# Questions and answers on a nanobody for a Treponema Se/S carrier-like domain

Target, a putative Se/S carrier protein-like domain-containing protein from Treponema: MNNEYLITFHTHFQALTCMRILEKNGLVKNGSVVIKLIPVPREVSSSCGTAVRLNLKKDIVFDKNYFNEIERDEFFKLGEDGKYIPV

Starting binder, a nanobody: QVQLQESGGGLVQAGGSLRLSCAASGSISSADALGWYRQAPGKQRELVAVIISGSTEYADSVKGRFTISRDNAKNTVYLQMDSLRPEDTAVYYCNAEYFGEEYRHYWGQGTQVTVSS

Predicted complex (target, then binder):
């Protein structure tokens, strides 16, 4: 199962800070979670034009609570129909 | 491997201007983020200005006074600093970040900016 999530932000600096924190995570370091700065997809609100995409291996569970201390806007999951759904 | 070297710092009177340069030893055209940060003694390093995906963002304290730009042909990032204030006194650092399969980031050694009243 392809587990893809998107994190949006209010500022570009928030997105950079999120990336810097995520780079220290062991699951990111070992390749179980692939992270990327991307332009916000068209279907998602674009007040800040930069988002973080996370691609998780099938056995990895997304833990929203990990992000409690990371400033961001919203979380989305890529649904089976190819649309991002708020989570 | 990218090496970053800042220049253009110095002593300047309040209200004056300086232009900082950051020369890179490798291409910056593929960098995901290019930025300037500063650190005053005893304080945390803070964002001054950053270029991400062709957009720019500035710290509120420098908006309207500072301008970040880049010249990919010269592998150089600039910070034009106008209307300088004593509170802008700090060591200014250039930063380049690359995201992908392996995160890479590079910092310069810093250049001192001192703004006297």
């Amino acid at each position: 199962m392809n587990n893809e999530y998107l994190i949006t932000f209010h500022t570009h600096f928030q997105a950079l800070t999120c990336m810097r924190i995520l780079e220290k995570n062991g699951l990111v370091k070992n390749g179980s979670v692939v992270i990327k700065l991307i332009p916000v997809p068209r279907e998602v609100s674009s007040s800040c034009g930069t988002a973080v995409r996370l691609n998780l291996k099938k056995d990895i569970v997304f833990d929203k609570n990990y992000f409690n201390e990371i400033e961001r806007d919203e979380f989305f999951k890529l649904g089976e129909d190819g649309k991002y759904i708020p989570v | 491997q990218v090496q970053l070297q800042e220049s253009g710092g110095g002593l300047v009177q309040a209200g004056g201007s300086l232009r900082l340069s950051c020369a890179a030893s490798g291409s910056i055209s593929s960098a995901d983020a290019l930025g300037w940060y500063r650190q005053a003694p005893g304080k945390q390093r803070e964002l001054v200005a950053v270029i991400i995906s062709g957009s720019t963002e500035y710290a509120d304290s420098v908006k309207g006074r500072f301008t970040i730009s880049r010249d990919n042909a010269k592998n150089t990032v600039y910070l034009q600093m106008d209307s300088l204030r004593p509170e802008d006194t700090a060591v200014y650092y250039c930063n380049a970040e690359y995201f992908g399969e392996e995160y890479r980031h590079y910092w310069g050694q810093g250049t001192q900016v001192t703004v006297s009243s």

Which part of the target is in play? The site combines a helical face (His12, Phe13, Leu16, Thr17, Met19, Arg20, Glu23, Lys24) with strand residues Ile35, Lys36, Leu37, Ile38, Thr50 and Arg53, plus Thr11 in a loop. It mixes greasy patches with several positive charges.

Can the effects be taken as fact? No: structures and outcomes alike are computed, not measured, so each is a likely but unverified prediction. At the outset, the model cannot place the starting binder reliably. Binder residues are numbered sequentially along the chain.

## 1. Tyrosine in place of Glu97

What does tyrosine in place of Glu97, in the binder's third CDR, do?

Result: The mutation is predicted to be damaging, and the starting binder remains the working design. Neither version has a reliable pose, so no contacts can explain this. One inference is that losing a negative charge hurts opposite a site rich in lysine and arginine.

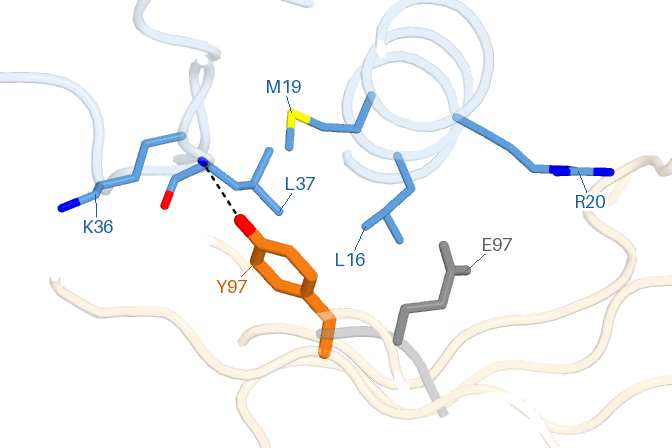
Close-up of tyrosine in place of Glu97, old side chain gray and new one orange, with target residues Leu16, Met19, Arg20, Lys36 and Leu37 in blue. These views use one predicted model apiece and draw its polar contacts as dashes; the description keeps to bonds found in a majority of the models.

## 2. Arginine in place of Ile52

How does the binder respond to arginine in place of Ile52, in the second CDR?

Result: This mutant is predicted to bind worse, so Ile52 stays. Again there is no dependable pose on either side of the change. Arginine adds a positive charge near a site that already holds several, which may be unfavorable.

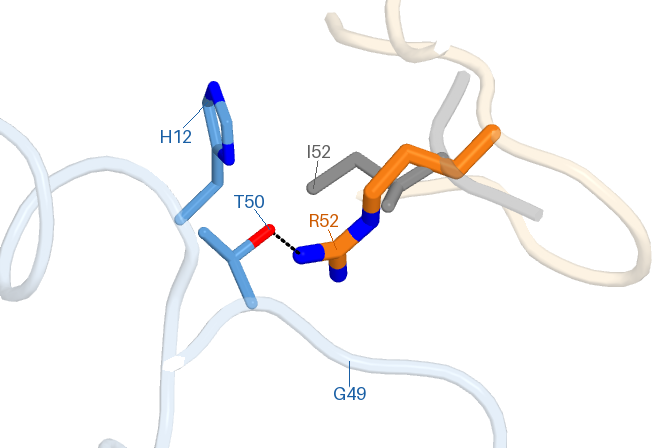
Close-up of arginine in place of Ile52, the old binder laid onto the new pose, with target residues His12, Gly49 and Thr50.

## 3. Aspartate in place of Glu57

Can aspartate stand in for Glu57, in the second CDR?

Result: The mutation is predicted to be tolerated, with affinity about unchanged, and it is not carried forward. In the mutant's model, the Asp57 side chain hydrogen-bonds to the backbone of the target's His12 and rests against that residue. The starting binder offers no reliable contacts for comparison. Aspartate is shorter but keeps the negative charge, which may be why little changes.

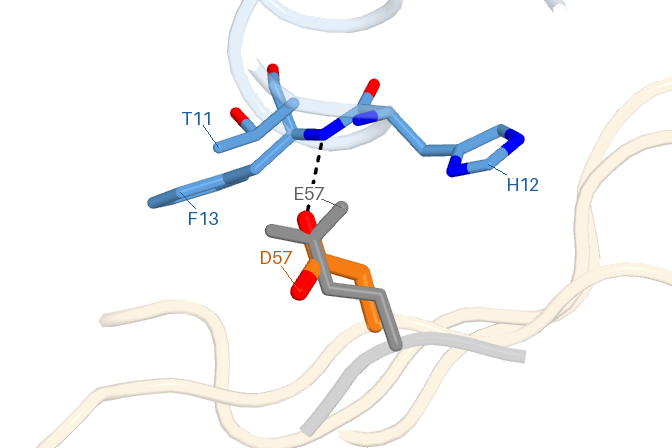
Close-up of aspartate in place of Glu57, with target residues Thr11, His12 and Phe13.

## 4. Leucine in place of Phe99

What if leucine takes the place of Phe99, in the third CDR?

Result: The predicted effect is negative, and Phe99 is retained. No trustworthy contacts exist before or after. Leucine is still greasy but smaller and not aromatic, so lost bulk or aromaticity is a possible cause.

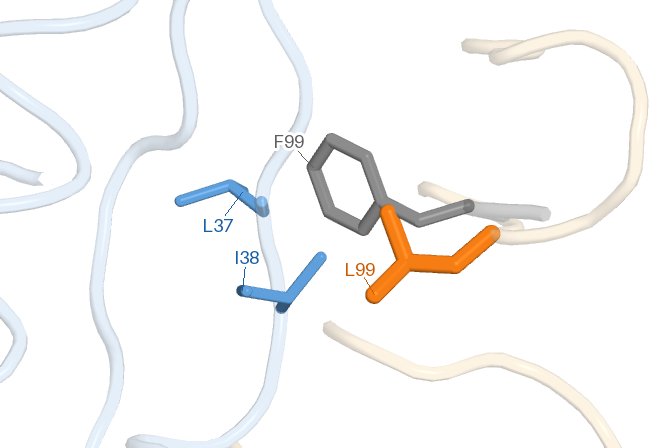
Close-up of leucine in place of Phe99, the old binder laid onto the new pose, with target residues Leu37 and Ile38.

## 5. Isoleucine in place of Ser55, proline in place of Phe99

What do isoleucine in place of Ser55 (second CDR) and proline in place of Phe99 (third CDR) do together?

Result: The pair is expected to reduce affinity, and neither mutation is kept. The pose is unreliable throughout, and the two contributions cannot be separated. Proline does remove the aromatic ring at position 99, a plausible part of the loss.

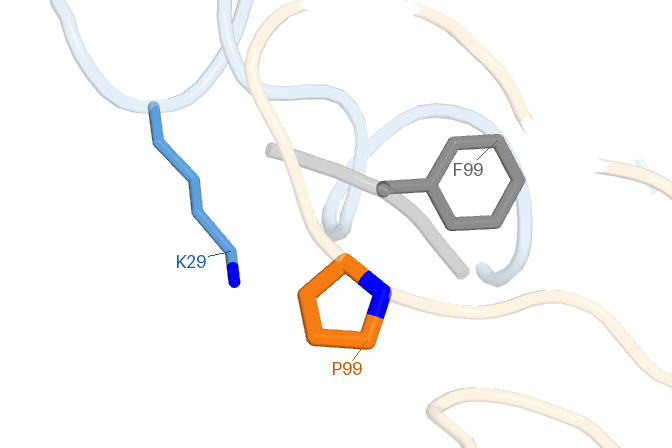
Close-up of proline in place of Phe99, the old binder laid onto the new pose, with target residue Lys29.

## 6. Glutamate in place of Arg104, glutamine in place of His105

How do glutamate in place of Arg104 and glutamine in place of His105, neighbors in the third CDR, fare?

Result: The predicted effect is positive, and both mutations enter the working design. Neither new side chain holds a lasting contact with the target, so contacts do not account for the gain. Swapping a positive for a negative charge near a largely basic site may help, though the pair is untested singly.

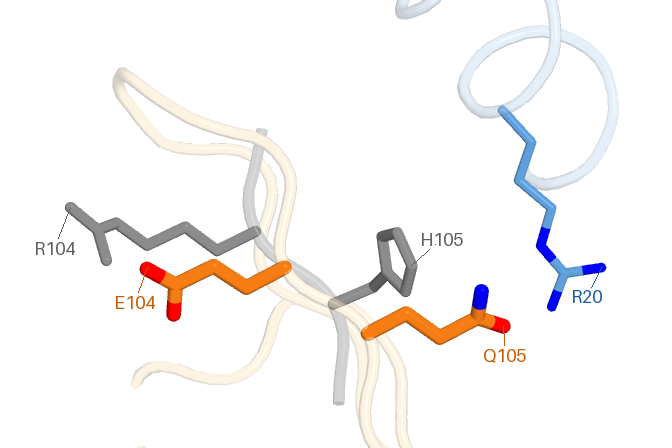
Close-up of glutamine in place of His105 and glutamate in place of Arg104, with target residue Arg20.

## 7. Lysine in place of Ser53, leucine in place of Phe99, glutamine in place of Tyr103

What follows from lysine in place of Ser53 (second CDR), with leucine in place of Phe99 and glutamine in place of Tyr103 (third CDR)?

Result: This mutant is predicted to bind better, and all three mutations are carried forward. The binder shifts on the target. Ser53 had only faint contact with Leu37 and Thr50, whereas Lys53 lies against His12. Phe99 had touched Leu16, Met19, Glu23 and Leu37, but Leu99 keeps only Leu37. Tyr103 had leaned on Glu23; the Gln103 side chain now hydrogen-bonds to the backbone of Leu37 and lies along Lys36. Framework residues also engage: Tyr37 meets Arg20, Gln44 hydrogen-bonds to Lys24, and Leu47 reaches Leu16. Ala33, Ser55 and Glu57 give up contacts. Gln103's polarity may suit its new place, but no single mutation can be credited.

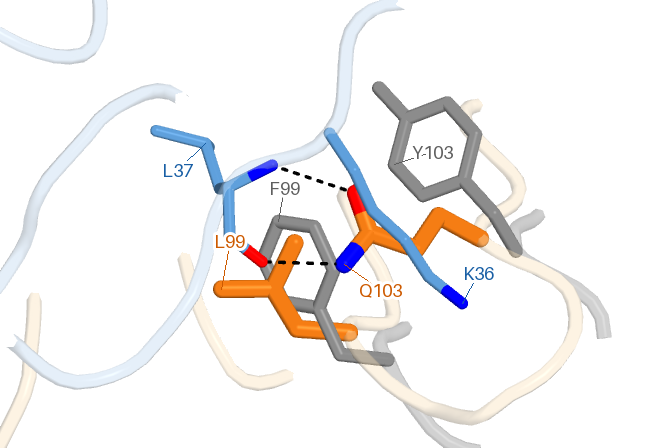
Close-up of leucine in place of Phe99 and glutamine in place of Tyr103, the old binder laid onto the new pose, with target residues Lys36 and Leu37.

## 8. Histidine in place of Glu97, leucine in place of Gln103

Can the third CDR accept histidine in place of Glu97 together with leucine in place of Gln103?

Result: The pair is predicted to be severely damaging, and the working design is unchanged. There, Glu97 forms a salt bridge with Arg20, despite lying near the like-charged Glu23, and Gln103 hydrogen-bonds to the Leu37 backbone. The mutant loses its reliable pose. Histidine lacks glutamate's negative charge and leucine cannot hydrogen-bond through its side chain, so either change could contribute.

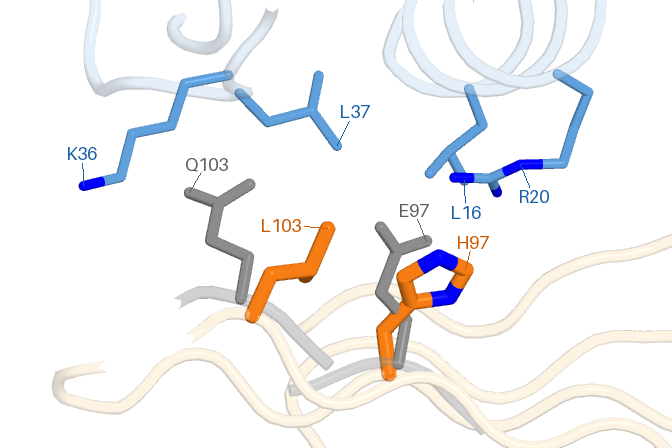
Close-up of histidine in place of Glu97 and leucine in place of Gln103, the mutant laid onto the earlier design's pose, with target residues Leu16, Arg20, Lys36 and Leu37.

## 9. Phenylalanine in place of Leu99, glutamate in place of Gln105

What do phenylalanine in place of Leu99 and glutamate in place of Gln105, both in the third CDR, bring?

Result: The mutant is predicted to bind worse, and Leu99 and Gln105 remain. Phe99 keeps Leu37 and adds Thr50. Gln105 had hydrogen-bonded to Glu23; Glu105 instead forms a salt bridge with Arg20 but sits near Glu23, whose like charge may repel it. Elsewhere contacts are gained, including a salt bridge from Glu101 to Arg53, so the contact list does not settle the matter.

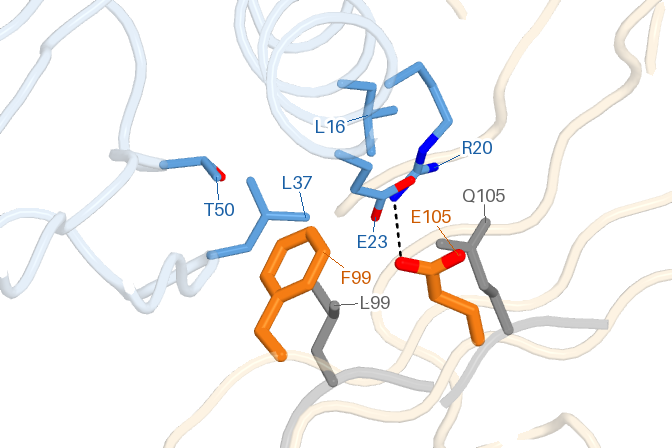
Close-up of phenylalanine in place of Leu99 and glutamate in place of Gln105, with target residues Leu16, Arg20, Glu23, Leu37 and Thr50.

## 10. Threonine in place of Ile52

What does threonine in place of Ile52, in the second CDR, change?

Result: The mutation is predicted to be advantageous and joins the working design. Ile52 touches His12 and Leu16; Thr52 keeps only His12. Val50 gains Phe13, Glu97 gains Leu16 and Leu99 gains Pro39, while Lys53 loses His12 and both Glu101 and Gln103 lose contacts with Lys36. This mixed exchange does not clearly explain the gain, though a small polar side chain may suit the spot beside His12.

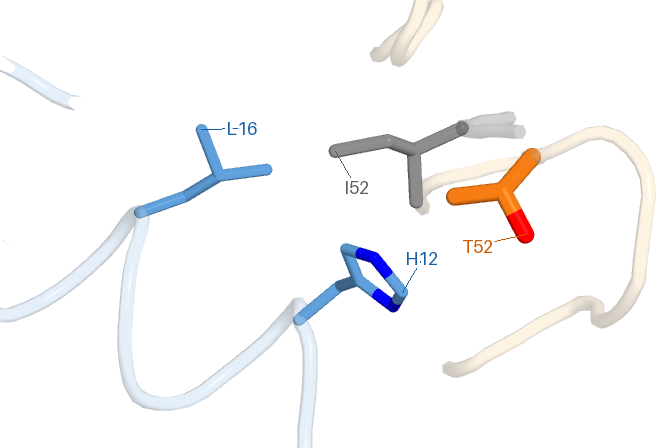
Close-up of threonine in place of Ile52, with target residues His12 and Leu16.

## 11. Phenylalanine in place of Leu99

With Thr52 present, what does phenylalanine in place of Leu99 do on its own?

Result: It is expected to enhance affinity, and Phe99, the starting residue, returns to the working design. Leu99 touches Leu37, Ile38, Pro39 and Thr50; Phe99 concentrates on Leu37 and Thr50. Glu57 gains a hydrogen bond to His12, and Glu101 gains a salt bridge with Arg53 and a backbone hydrogen bond to Lys36. Glu104 loses its salt bridge with Lys36. A large aromatic side chain probably suits this greasy spot.

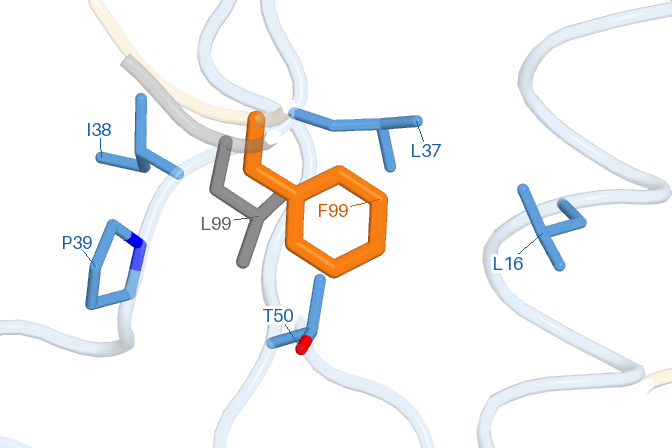
Close-up of phenylalanine in place of Leu99, with target residues Leu16, Leu37, Ile38, Pro39 and Thr50.

## 12. Asparagine in place of Thr52 and Gly100

What happens with asparagine in place of both Thr52 (second CDR) and Gly100 (third CDR)?

Result: Affinity is expected to fall sharply, and both original residues stay. Asn52 still rests on His12, as Thr52 does. Gly100, however, shares a backbone-to-backbone hydrogen bond with Leu37, which disappears; Asn100 merely grazes Lys36. Glu97 loses Leu16, and Glu101 loses its salt bridge with Arg53. Adding a side chain at glycine's position may disturb this fit, but the pair is not separated.

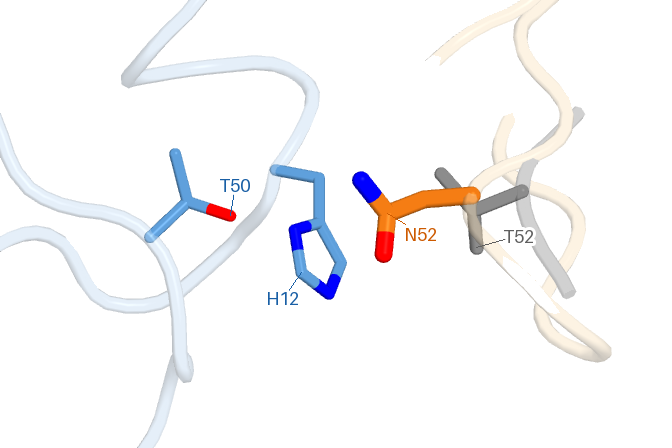
Close-up of asparagine in place of Thr52, with target residues His12 and Thr50.

## 13. Leucine in place of Thr56 and Glu57, glutamine in place of Tyr58

Can the second CDR take leucine in place of Thr56 and Glu57, plus glutamine in place of Tyr58?

Result: The predicted effect is strongly negative, and none of the three is adopted. In the working design, the Glu57 side chain hydrogen-bonds to His12 and to the backbone of His12 and Phe13. Thr56 has no lasting contact, and Tyr58 only brushes Phe13. The mutant has no reliable pose. Leucine cannot replace glutamate's hydrogen bonds, a likely factor, though the mutations are not isolated.

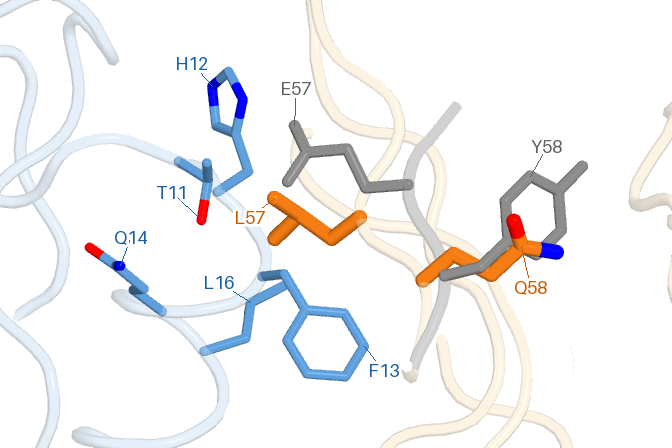
Close-up of leucine in place of Glu57 and glutamine in place of Tyr58, the mutant laid onto the earlier design's pose, with target residues Thr11, His12, Phe13, Gln14 and Leu16.

## 14. Arginine in place of Thr52

Does position 52 accept arginine now that it holds threonine?

Result: No; the mutation is predicted to be highly damaging, and Thr52 stays. Thr52's contact with His12 gives way to a model without a dependable pose. Arginine's length and positive charge are both plausible problems here.

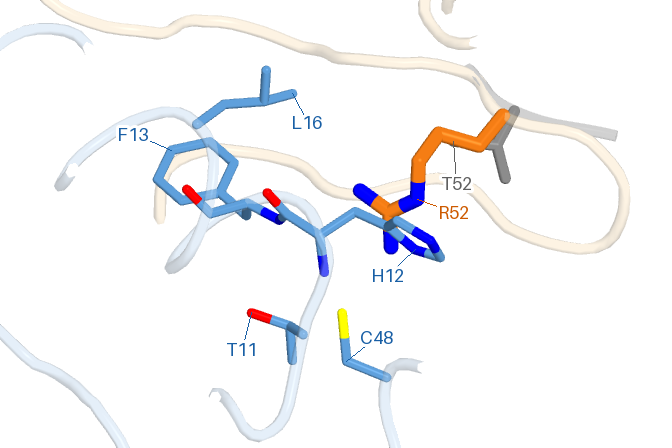
Close-up of arginine in place of Thr52, the mutant laid onto the earlier design's pose, with target residues Thr11, His12, Phe13, Leu16 and Cys48.

## 15. Tryptophan in place of Ala59

What does tryptophan in place of Ala59, at the edge of the second CDR, do?

Result: The mutant is predicted to bind far worse, so Ala59 is kept. Ala59 sits against Phe13, and with tryptophan the reliable pose is lost. The much larger side chain probably lacks room.

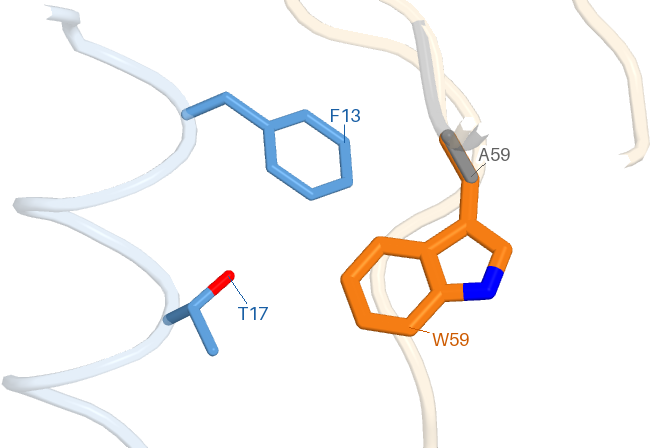
Close-up of tryptophan in place of Ala59, the mutant laid onto the earlier design's pose, with target residues Phe13 and Thr17.

## 16. Tyrosine in place of Gln103

What if tyrosine, the starting residue, takes the place of Gln103 in the third CDR?

Result: The mutation is predicted to be strongly damaging, and Gln103 remains. The side-chain hydrogen bond to the Leu37 backbone goes, as does contact with Lys36; Tyr103 instead touches Leu16 and Leu37. The binder shifts, costing Tyr37 its hold on Arg20 and Leu47 its contact with Leu16. New contacts from Val50, Ser55 and Glu57 do not appear to compensate. Tyrosine's bulk may force the shift.

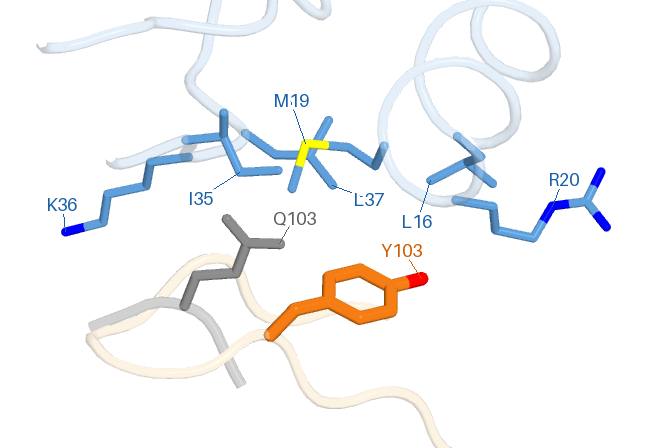
Close-up of tyrosine in place of Gln103, with target residues Leu16, Met19, Arg20, Ile35, Lys36 and Leu37.

## 17. Methionine in place of Phe99

Can methionine, greasy but not aromatic, take the place of Phe99 in the third CDR?

Result: The predicted effect is negative, and Phe99 stays. Met99 touches Ile38 and Pro39 as well as Leu37 and Thr50, yet Gly100 loses its backbone hydrogen bond with Leu37 and Glu101 its salt bridge with Arg53. Gln105 gains a hydrogen bond to Arg20. The aromatic ring appears to matter more than the number of neighbors touched.

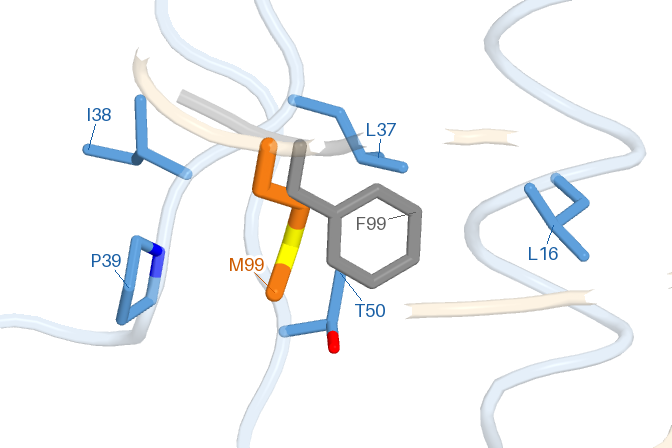
Close-up of methionine in place of Phe99, with target residues Leu16, Leu37, Ile38, Pro39 and Thr50.

## Which design comes out best?

The best design is the one set by the eleventh mutant. It differs from the start by Thr52, Lys53, Gln103, Glu104 and Gln105, is predicted to bind far better, and now has a confidently modelled pose.

Final binder: QVQLQESGGGLVQAGGSLRLSCAASGSISSADALGWYRQAPGKQRELVAVITKGSTEYADSVKGRFTISRDNAKNTVYLQMDSLRPEDTAVYYCNAEYFGEEQEQYWGQGTQVTVSS

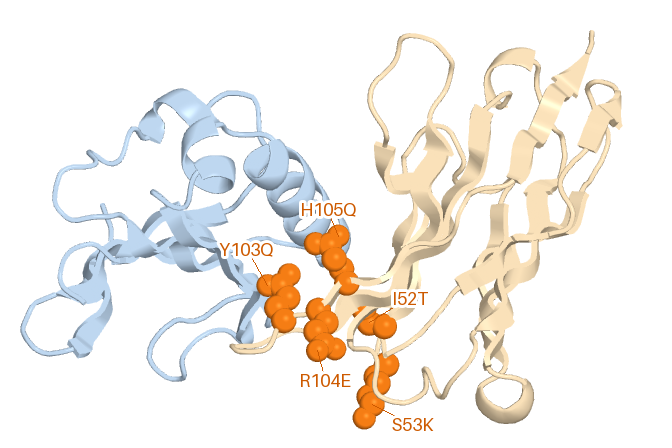
The whole final complex, target pale blue and binder pale orange, with the side chains that differ from the start shown as orange spheres.

## What does this target want from a binder?

On the helical face, the predictions favor a negatively charged, hydrogen-bonding residue at 57 to hold His12 and Phe13, small residues at 52 and 59, and glutamate at 97 to pair with Arg20. Arginine at 52 is disfavored both times it appears, as is tryptophan at 59. Framework residues Tyr37, Gln44, Leu47 and Trp107 add support.

Along the strand, they favor an aromatic side chain at 99 against Leu37 and Thr50, and glutamine at 103 to hydrogen-bond to the Leu37 backbone. Glycine at 100 and glutamate at 101 complete this edge, though glycine's importance rests on a paired mutation. Leucine at 99 does appear in one improved combination, but restoring phenylalanine is predicted to be better still.

Some lessons stay tentative. Glutamate at 104, glutamine at 105 and lysine at 53 arrived alongside other mutations, and Lys53 has no listed contact in the final model. Overall, the predictions favor matching the target's positive charges with well-placed negative ones, and avoiding extra positive charge or bulk where the second CDR meets the helix.